Side-chain preferences of a minibinder against a DUF427 protein

The starting design was a helical minibinder of 94 residues, set against the strands and loops of a DUF427 domain-containing protein from Rhodospirillales.

Target sequence: MTDESHRAEISMAGEPYVAKVAGVTVARSDRAMVLEEVYGEKSYPPVIYFPREDVAAESLQPTDHHSHCPIKGDASYFTVKADGEALENAAWTYPQPLPQAAAVKGYVAFYPDKVIVERA

Starting binder sequence: SEEAEEVIEVARELVKNRMSEEEAEEFLERIEGLDDKEKMIGFILVIMEKMSPEFREFAKEWAKELKEMSEEELVEELKKLIKYVGPDLYKLLQ

Folding the sequences together gives this model.
């Protein structure tokens, strides 16, 4: 039986967001989603997910890195490139998400310690 | 302890099965010289991050909590995590 204490909820951000690397915008969207995740009693910080089409295609280079979440599915990763920087595996996506992550299918999220994600 | 060593070996197999060979080797090399408590903390953190990349922003705060735990508490936390993400491997601890 799956541990019901592990859950994710997705909602509209409701305002525009931008992602930047060294001051260069790599994503901007009015349609960003917010994923909120809980594992047991631990609530993760909310994560902003950008529609793929709102991310600069030239900034994403796919890598061989993958991960698996029991409730979200398999993630594929990208190196984020901008302004001479290359931030290895700094972004991820769920191309074939499990049901709890369906609303962000194909969306891109960034590690906030590598890519500045903020309200526009 | 013997129980800590058992759970560490199962966690090692979990990491090898859930990560690329290069990523797993890099992580395992990084923790090789650590004592059992520090190894268990390392396994908990890396498994949580791989399970949910969103965890990374929280990792420093959780690491502080884990460092305050006893060896026995860390064994139990790591067992719970293995049970959730690798139930076939969890059978080795029964």
């Amino acid at each position: 039986m799956t541990d019901e204490s592990h859950r994710a909820e997705i909602s509209m951000a409701g305002e525009p967001y931008v992602a930047k690397v060294a001051g260069v915008t790599v994503a901007r969207s009015d349609r960003a989603m917010v994923l909120e995740e809980v594992y047991g009693e631990k609530s993760y910080p909310p994560v902003i997910y950008f529609p793929r089409e709102d991310v600069a295609a030239e900034s994403l280079q796919p890598t061989d890195h993958h991960s698996h979440c029991p409730i979200k599915g398999d993630a594929s990763y990208f190196t984020v490139k901008a302004d001479g920087e290359a931030l290895e595996n700094a972004a991820w996506t769920y191309p074939q998400p499990l049901p709890q992550a369906a609303a962000v299918k194909g969306y891109v999220a960034f590690y906030p310690d590598k890519v500045i994600v903020e309200r526009a | 302890s013997e129980e800590a060593e058992e759970v560490i070996e199962v966690a090692r197999e979990l990491v090898k099965n859930r990560m690329s060979e290069e990523e797993a080797e890099e992580f395992l090399e990084r923790i090789e010289g650590l004592d059992d408590k520090e190894k268990m903390i390392g396994f908990i953190l890396v498994i949580m991050e791989k399970m949910s990349p969103e965890f990374r922003e929280f990792a420093k705060e959780w690491a502080k909590e884990l460092k305050e735990m006893s060896e026995e508490e860390l064994v139990e936390e790591l067992k719970k995590l293995i049970k959730y993400v690798g139930p076939d491997l969890y059978k080795l601890l029964q």

Every structure here was predicted, and every verdict on binding came from scoring those models rather than from measurement.

The binder's fourth helix supplied much of the interface. Its Glu54 lay against target Tyr44, Val47 and Trp92, with a hydrogen bond to Tyr49 and a salt bridge to Lys72. Nearby, binder Pro53, Phe55 and Arg56 met aromatic target side chains. From the third and fifth helices, binder Met51 and Tyr84 shared a patch formed by target His6, Tyr39 and Pro70. Each variant mutated the best binder so far, the incumbent, and was compared with it.

With Met51→Leu/Pro53→Ala, the modelled interface deteriorated. The methionine had touched target His6, Tyr39 and Pro70, and the proline had rested on target Trp92 and Tyr111. The variant could not be placed reliably. Shorter side chains may have covered these rings less well, though neither mutation could be blamed individually.

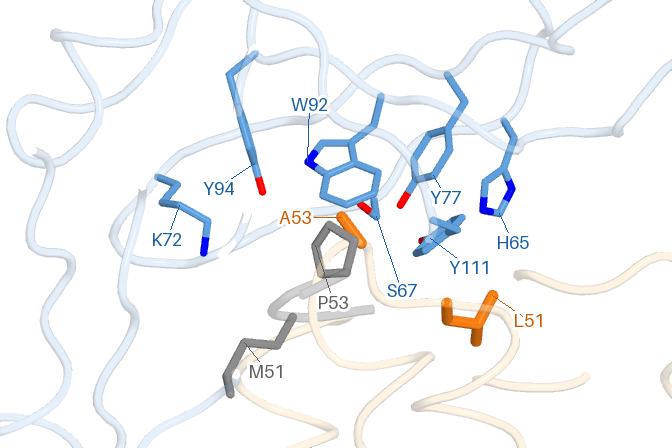
Met51→Leu/Pro53→Ala, with old side chains in gray, new ones in orange and target residues, including Trp92 and Tyr111, in blue. Dashes in these pictures mark polar contacts in a single prediction; a bond that most other predictions lack is treated as absent in the text.

Pro53→Phe was far inferior by the score, and its position on the target was uncertain. Proline's compact ring fits well against aromatic faces such as those of target Trp92 and Tyr111, and phenylalanine was probably too bulky for that space.

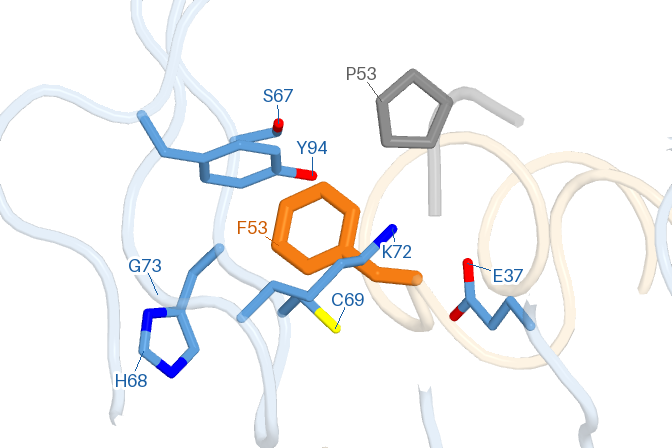
Pro53→Phe laid onto the incumbent's pose, with target Glu37, Lys72 and Tyr94.

Glu54→Tyr/Phe55→Leu was predicted to be strongly deleterious. It removed both the carboxylate that engaged target Tyr49 and Lys72 and the ring at binder position 55 that lay against target Tyr44. No dependable complex emerged, and either loss could have contributed.

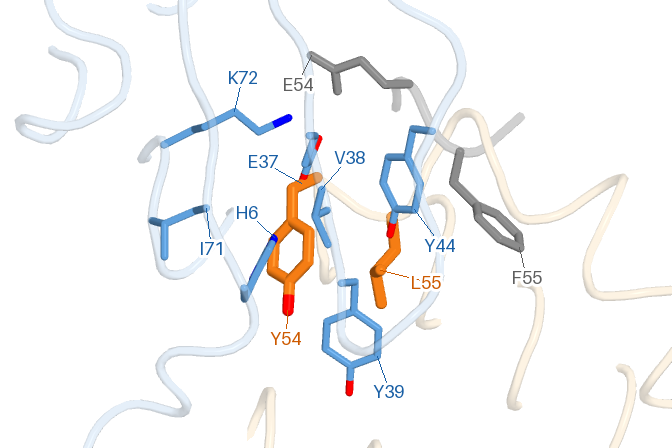
Glu54→Tyr/Phe55→Leu overlaid on the incumbent's pose, with target Glu37, Tyr44 and Lys72.

The modelled interface deteriorated under Arg56→Met/Glu57→Asp. The arginine had leaned on target Tyr111 and paired with Asp113, while the glutamate had reached target Pro45 and Pro112. Methionine cannot form a salt bridge and aspartate has less reach, but without a trustworthy pose these explanations remained inferences.

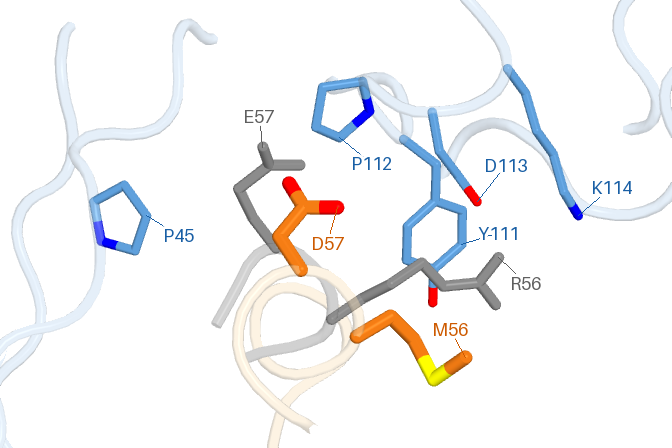
Arg56→Met/Glu57→Asp beside target Pro45, Tyr111, Pro112 and Asp113.

Leu81→Phe/Tyr84→Trp scored as inferior to the incumbent. The leucine had only grazed target Tyr39, whereas the tyrosine had hydrogen-bonded to target His6 and contacted Tyr39 and Pro70. The new contacts were unresolved; added bulk or the missing hydroxyl may have been responsible.

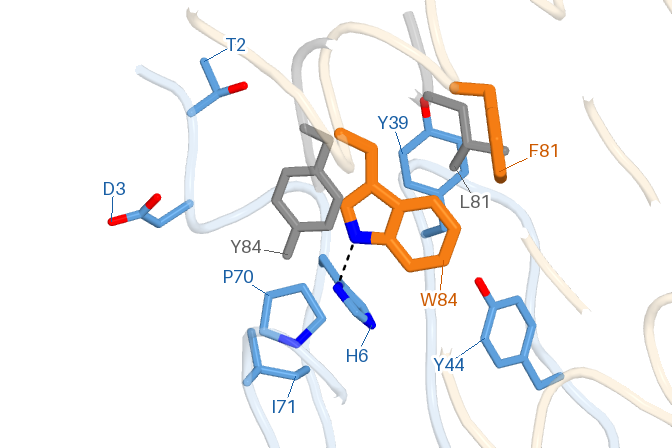
Leu81→Phe/Tyr84→Trp with target His6, Tyr39, Tyr44 and Pro70.

Met51→Phe was predicted to be roughly neutral and was not kept. The ring retained contact with target His6 and Pro70, gave up Tyr39 and reached Cys69, where the two backbones formed a hydrogen bond. Binder Glu54 gained a hydrogen bond to target Tyr94, but others to target His65 and Glu37 disappeared. Gains and losses plausibly cancelled.

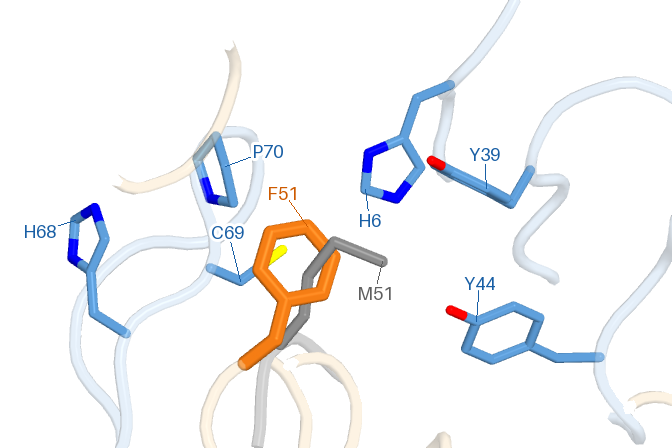
Met51→Phe among target His6, Tyr39, Cys69 and Pro70.

For Tyr84→Met, the prediction was deleterious, with no well-defined placement. Methionine is hydrophobic but offers neither a flat ring nor a hydroxyl for target His6, which suggested that this patch needed more than a greasy side chain at binder position 84.

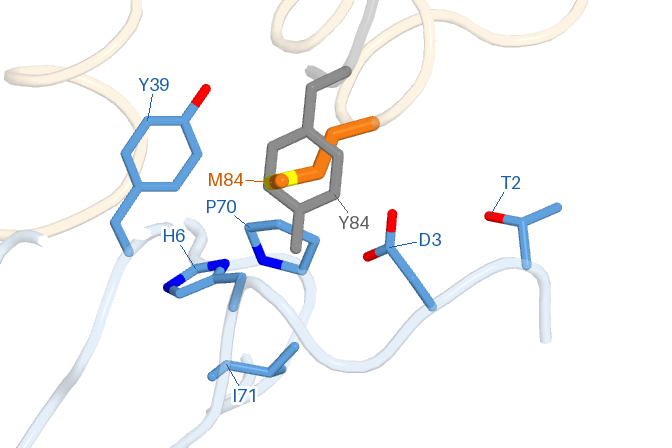
Tyr84→Met near target His6, Tyr39 and Pro70.

With Met48→His, the modelled interface improved, and this variant became the incumbent. Histidine lay against target Tyr39 just as methionine had. Elsewhere, binder Met51 gained contact with target Cys69, and binder Glu54 a hydrogen bond to target Tyr94. A polar ring may have suited Tyr39 better, or the benefit may have come from those indirect adjustments.

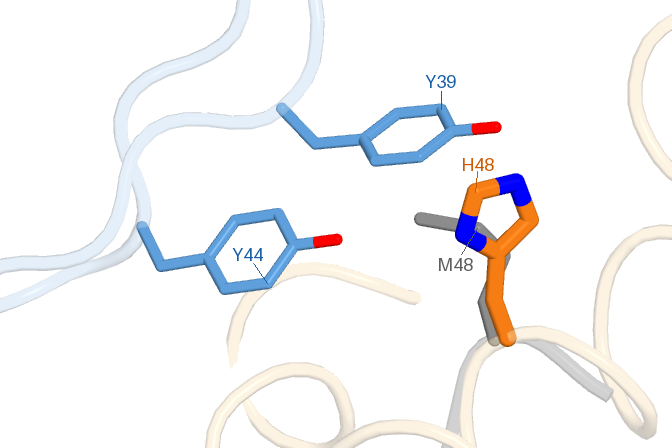
Met48→His beside target Tyr39 and Tyr44.

His48→Leu/Arg56→Val was inferior by the score. The variant, whose docking was uncertain, lacked both the ring facing target Tyr39 and the long cation that spanned target Tyr111 and Asp113. The two effects could not be separated.

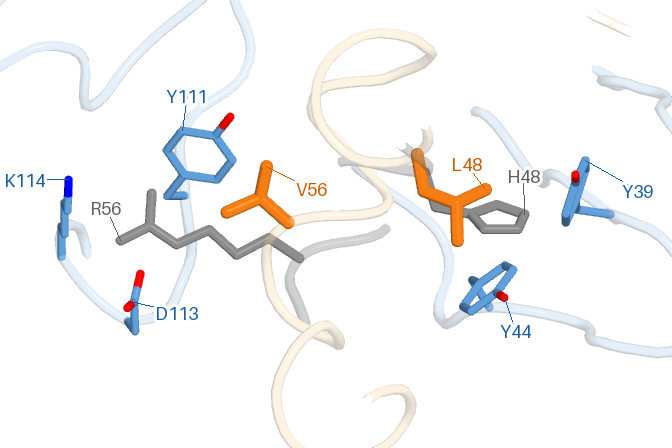
His48→Leu/Arg56→Val with target Tyr39, Tyr111 and Asp113.

On making Glu54→Arg, the modelled interface deteriorated sharply. Glutamate had hydrogen-bonded to target Tyr49 and Tyr94 and paired with Lys72, despite the like charge of target Glu37 nearby. Arginine yielded no reliable arrangement. A longer, positive side chain would probably break that network and repel the lysine, outweighing any attraction to Glu37.

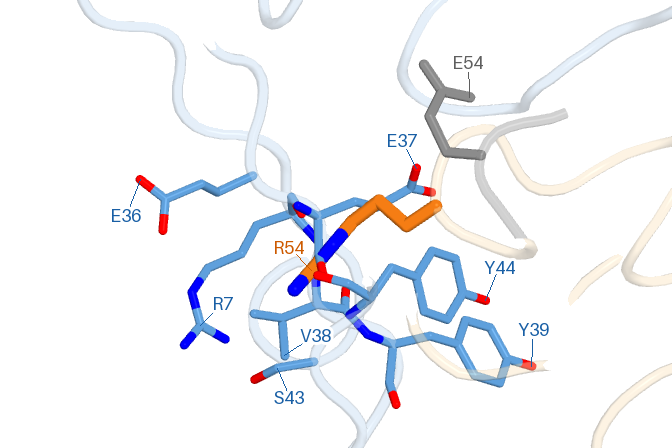
Glu54→Arg superimposed on the incumbent's pose, with target Glu37, Tyr39 and Tyr44.

Phe55→Leu/Arg56→Trp proved far inferior by the score. The phenylalanine had met target Tyr44, and the arginine had balanced the charge of target Asp113. What replaced these contacts was unclear, but losing a ring at one site and trading charge for bulk at the next were both plausible costs.

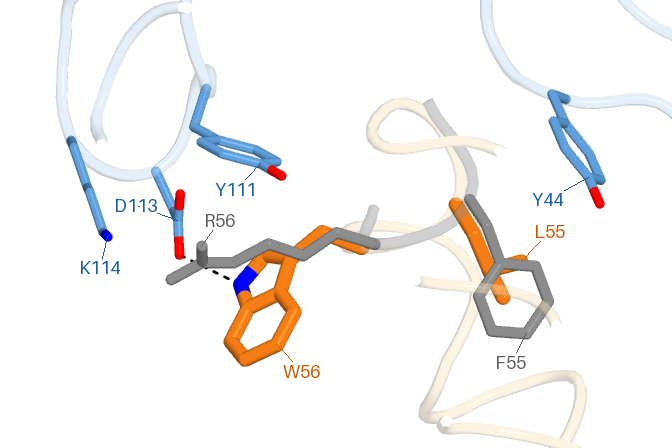
Phe55→Leu/Arg56→Trp near target Tyr44, Tyr111 and Asp113.

Lys50→Gln/Glu57→Ile scored about level with the incumbent, which stayed in place. Lysine's hydrogen bond to the backbone of target His66 gave way to glancing contacts, while binder Arg18 gained a bond to the backbone of target His68. Isoleucine kept the contact with target Pro112 and added Pro45, suggesting that binder position 57 did not require a charge.

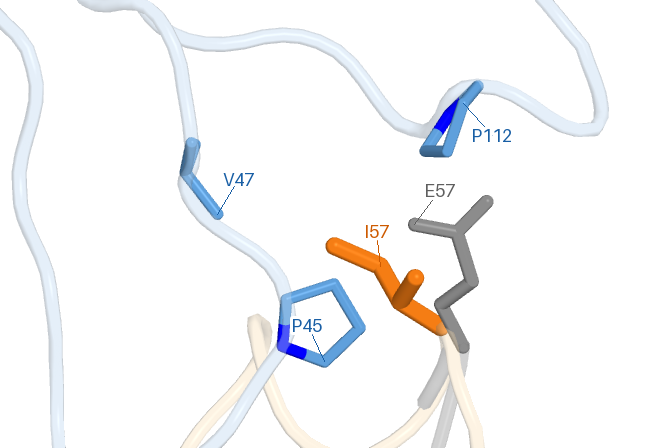
Glu57→Ile with target Pro45, Val47 and Pro112.

The prediction for Lys50→Gln/Glu57→Asp was essentially neutral, so the pair was not carried forward. Glutamine again only brushed target residues 66 to 68, and aspartate still touched target Pro112. New hydrogen bonds from binder Arg18 to the target His68 backbone and from binder His48 to target Tyr44 brought no net gain. Tolerance of aspartate here hinted that Arg56→Met had been the costly half of the earlier pair.

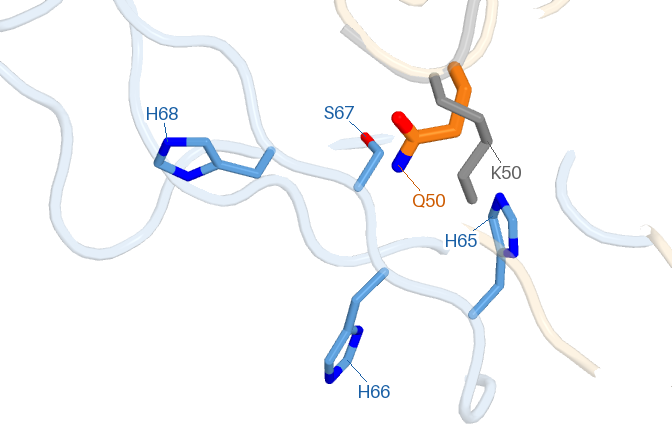
Lys50→Gln alongside target His65, His66, Ser67 and His68.

Phe58→His was predicted to be deleterious. Phenylalanine had covered target Lys42, Tyr44 and Pro45, whose hydrocarbon portions offer a largely nonpolar surface. The smaller, more polar ring probably matched it less well, although the model gave no firm pose to confirm this.

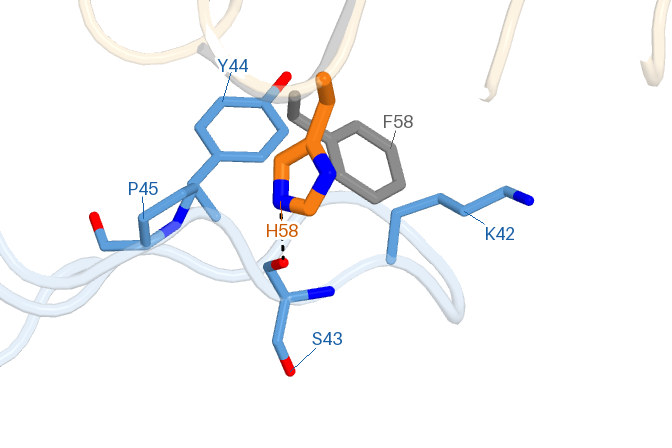
Phe58→His near target Lys42, Tyr44 and Pro45.

With Lys50→Asn, the modelled interface improved greatly, and Asn50 joined His48 in the incumbent. Asparagine gave up the hydrogen bond to the target His66 backbone and only skimmed that strand. Binder Arg18 bonded to the target His68 backbone, while binder Glu65 lost its salt bridge to target Lys42. These contacts did not explain so large a gain, since the Arg18 bond had also appeared in neutral variants.

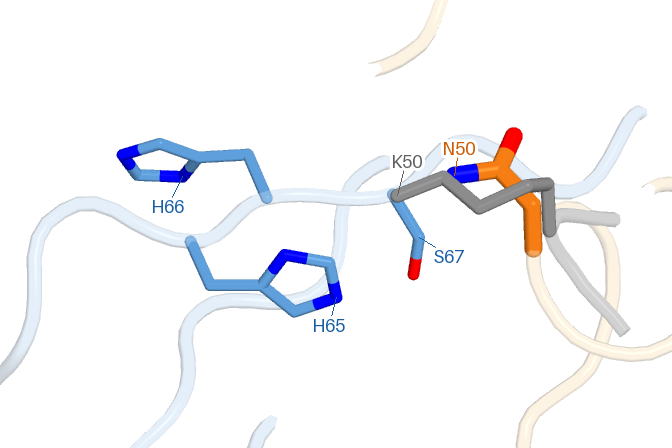
Lys50→Asn beside target His65, His66 and Ser67.

Arg18→Met/Asn50→Gln was superior by the score, and both mutations were carried forward. Methionine lost the bond to target His68 and made no persistent contact. Glutamine, one methylene longer than asparagine, hydrogen-bonded to the target His66 backbone and settled against Ser67. A few contacts elsewhere lapsed, including that of binder Met51 with target His6. The added reach may have helped, but neither mutation was tested alone on this incumbent.

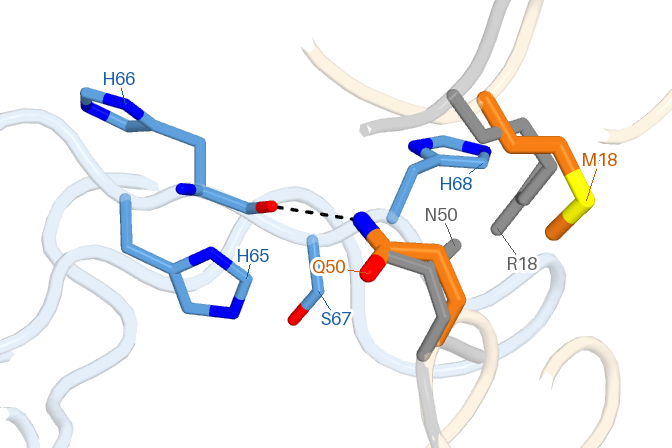
Arg18→Met/Asn50→Gln with target His65, His66, Ser67 and His68.

Gln50→Lys was predicted to be highly deleterious and was discarded. The bond to the target His66 backbone and the packing against Ser67 vanished, leaving a hydrogen bond from the lysine's own backbone to target Ser67. Together with Lys50→Asn, this suggested that a neutral amide suited this histidine-rich stretch better than a long cation.

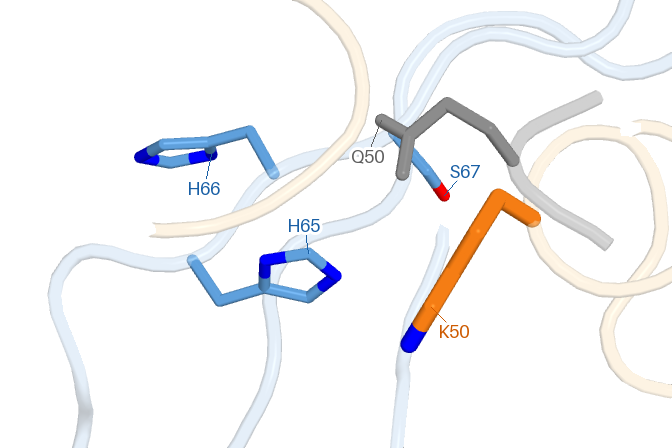
Gln50→Lys next to target His65, His66 and Ser67.

The best design overall carried Arg18→Met/Met48→His/Lys50→Gln. It was far superior to the start by the score, and its interface was predicted with confidence.

Final binder sequence: SEEAEEVIEVARELVKNMMSEEEAEEFLERIEGLDDKEKMIGFILVIHEQMSPEFREFAKEWAKELKEMSEEELVEELKKLIKYVGPDLYKLLQ

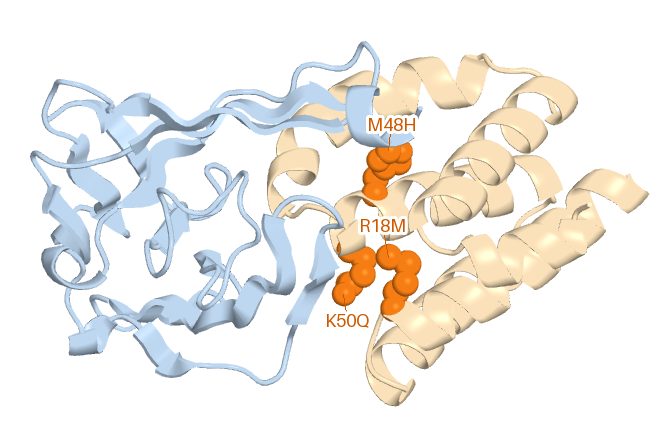
The whole final complex, with the target in pale blue, the binder in pale orange and the side chains that differ from the start as orange spheres.

The predictions favored a binder anchored by its fourth helix. That meant a compact proline at 53 against target Tyr77, Trp92 and Tyr111, a glutamate at 54 engaging target Tyr49, Tyr94 and Lys72, and a nonpolar ring at 58 over target Lys42 and Tyr44. Binder Phe55 on target Tyr44 and binder Arg56 paired with target Asp113 also appeared worth keeping, although both were changed only in double mutants.

Around that core, the models preferred histidine at binder position 48 beside target Tyr39, tyrosine at 84 bonded to target His6, and a neutral amide at 50 along target His66 and Ser67, though glutamine brought no gain when paired with changes at 57. Binder position 51 accepted methionine or phenylalanine, 57 appeared permissive, and 18 needed no target contact. The changes to avoid were a large ring at 53, charge reversal at 54, a polar ring at 58, loss of the tyrosine at 84 and a return to lysine at 50.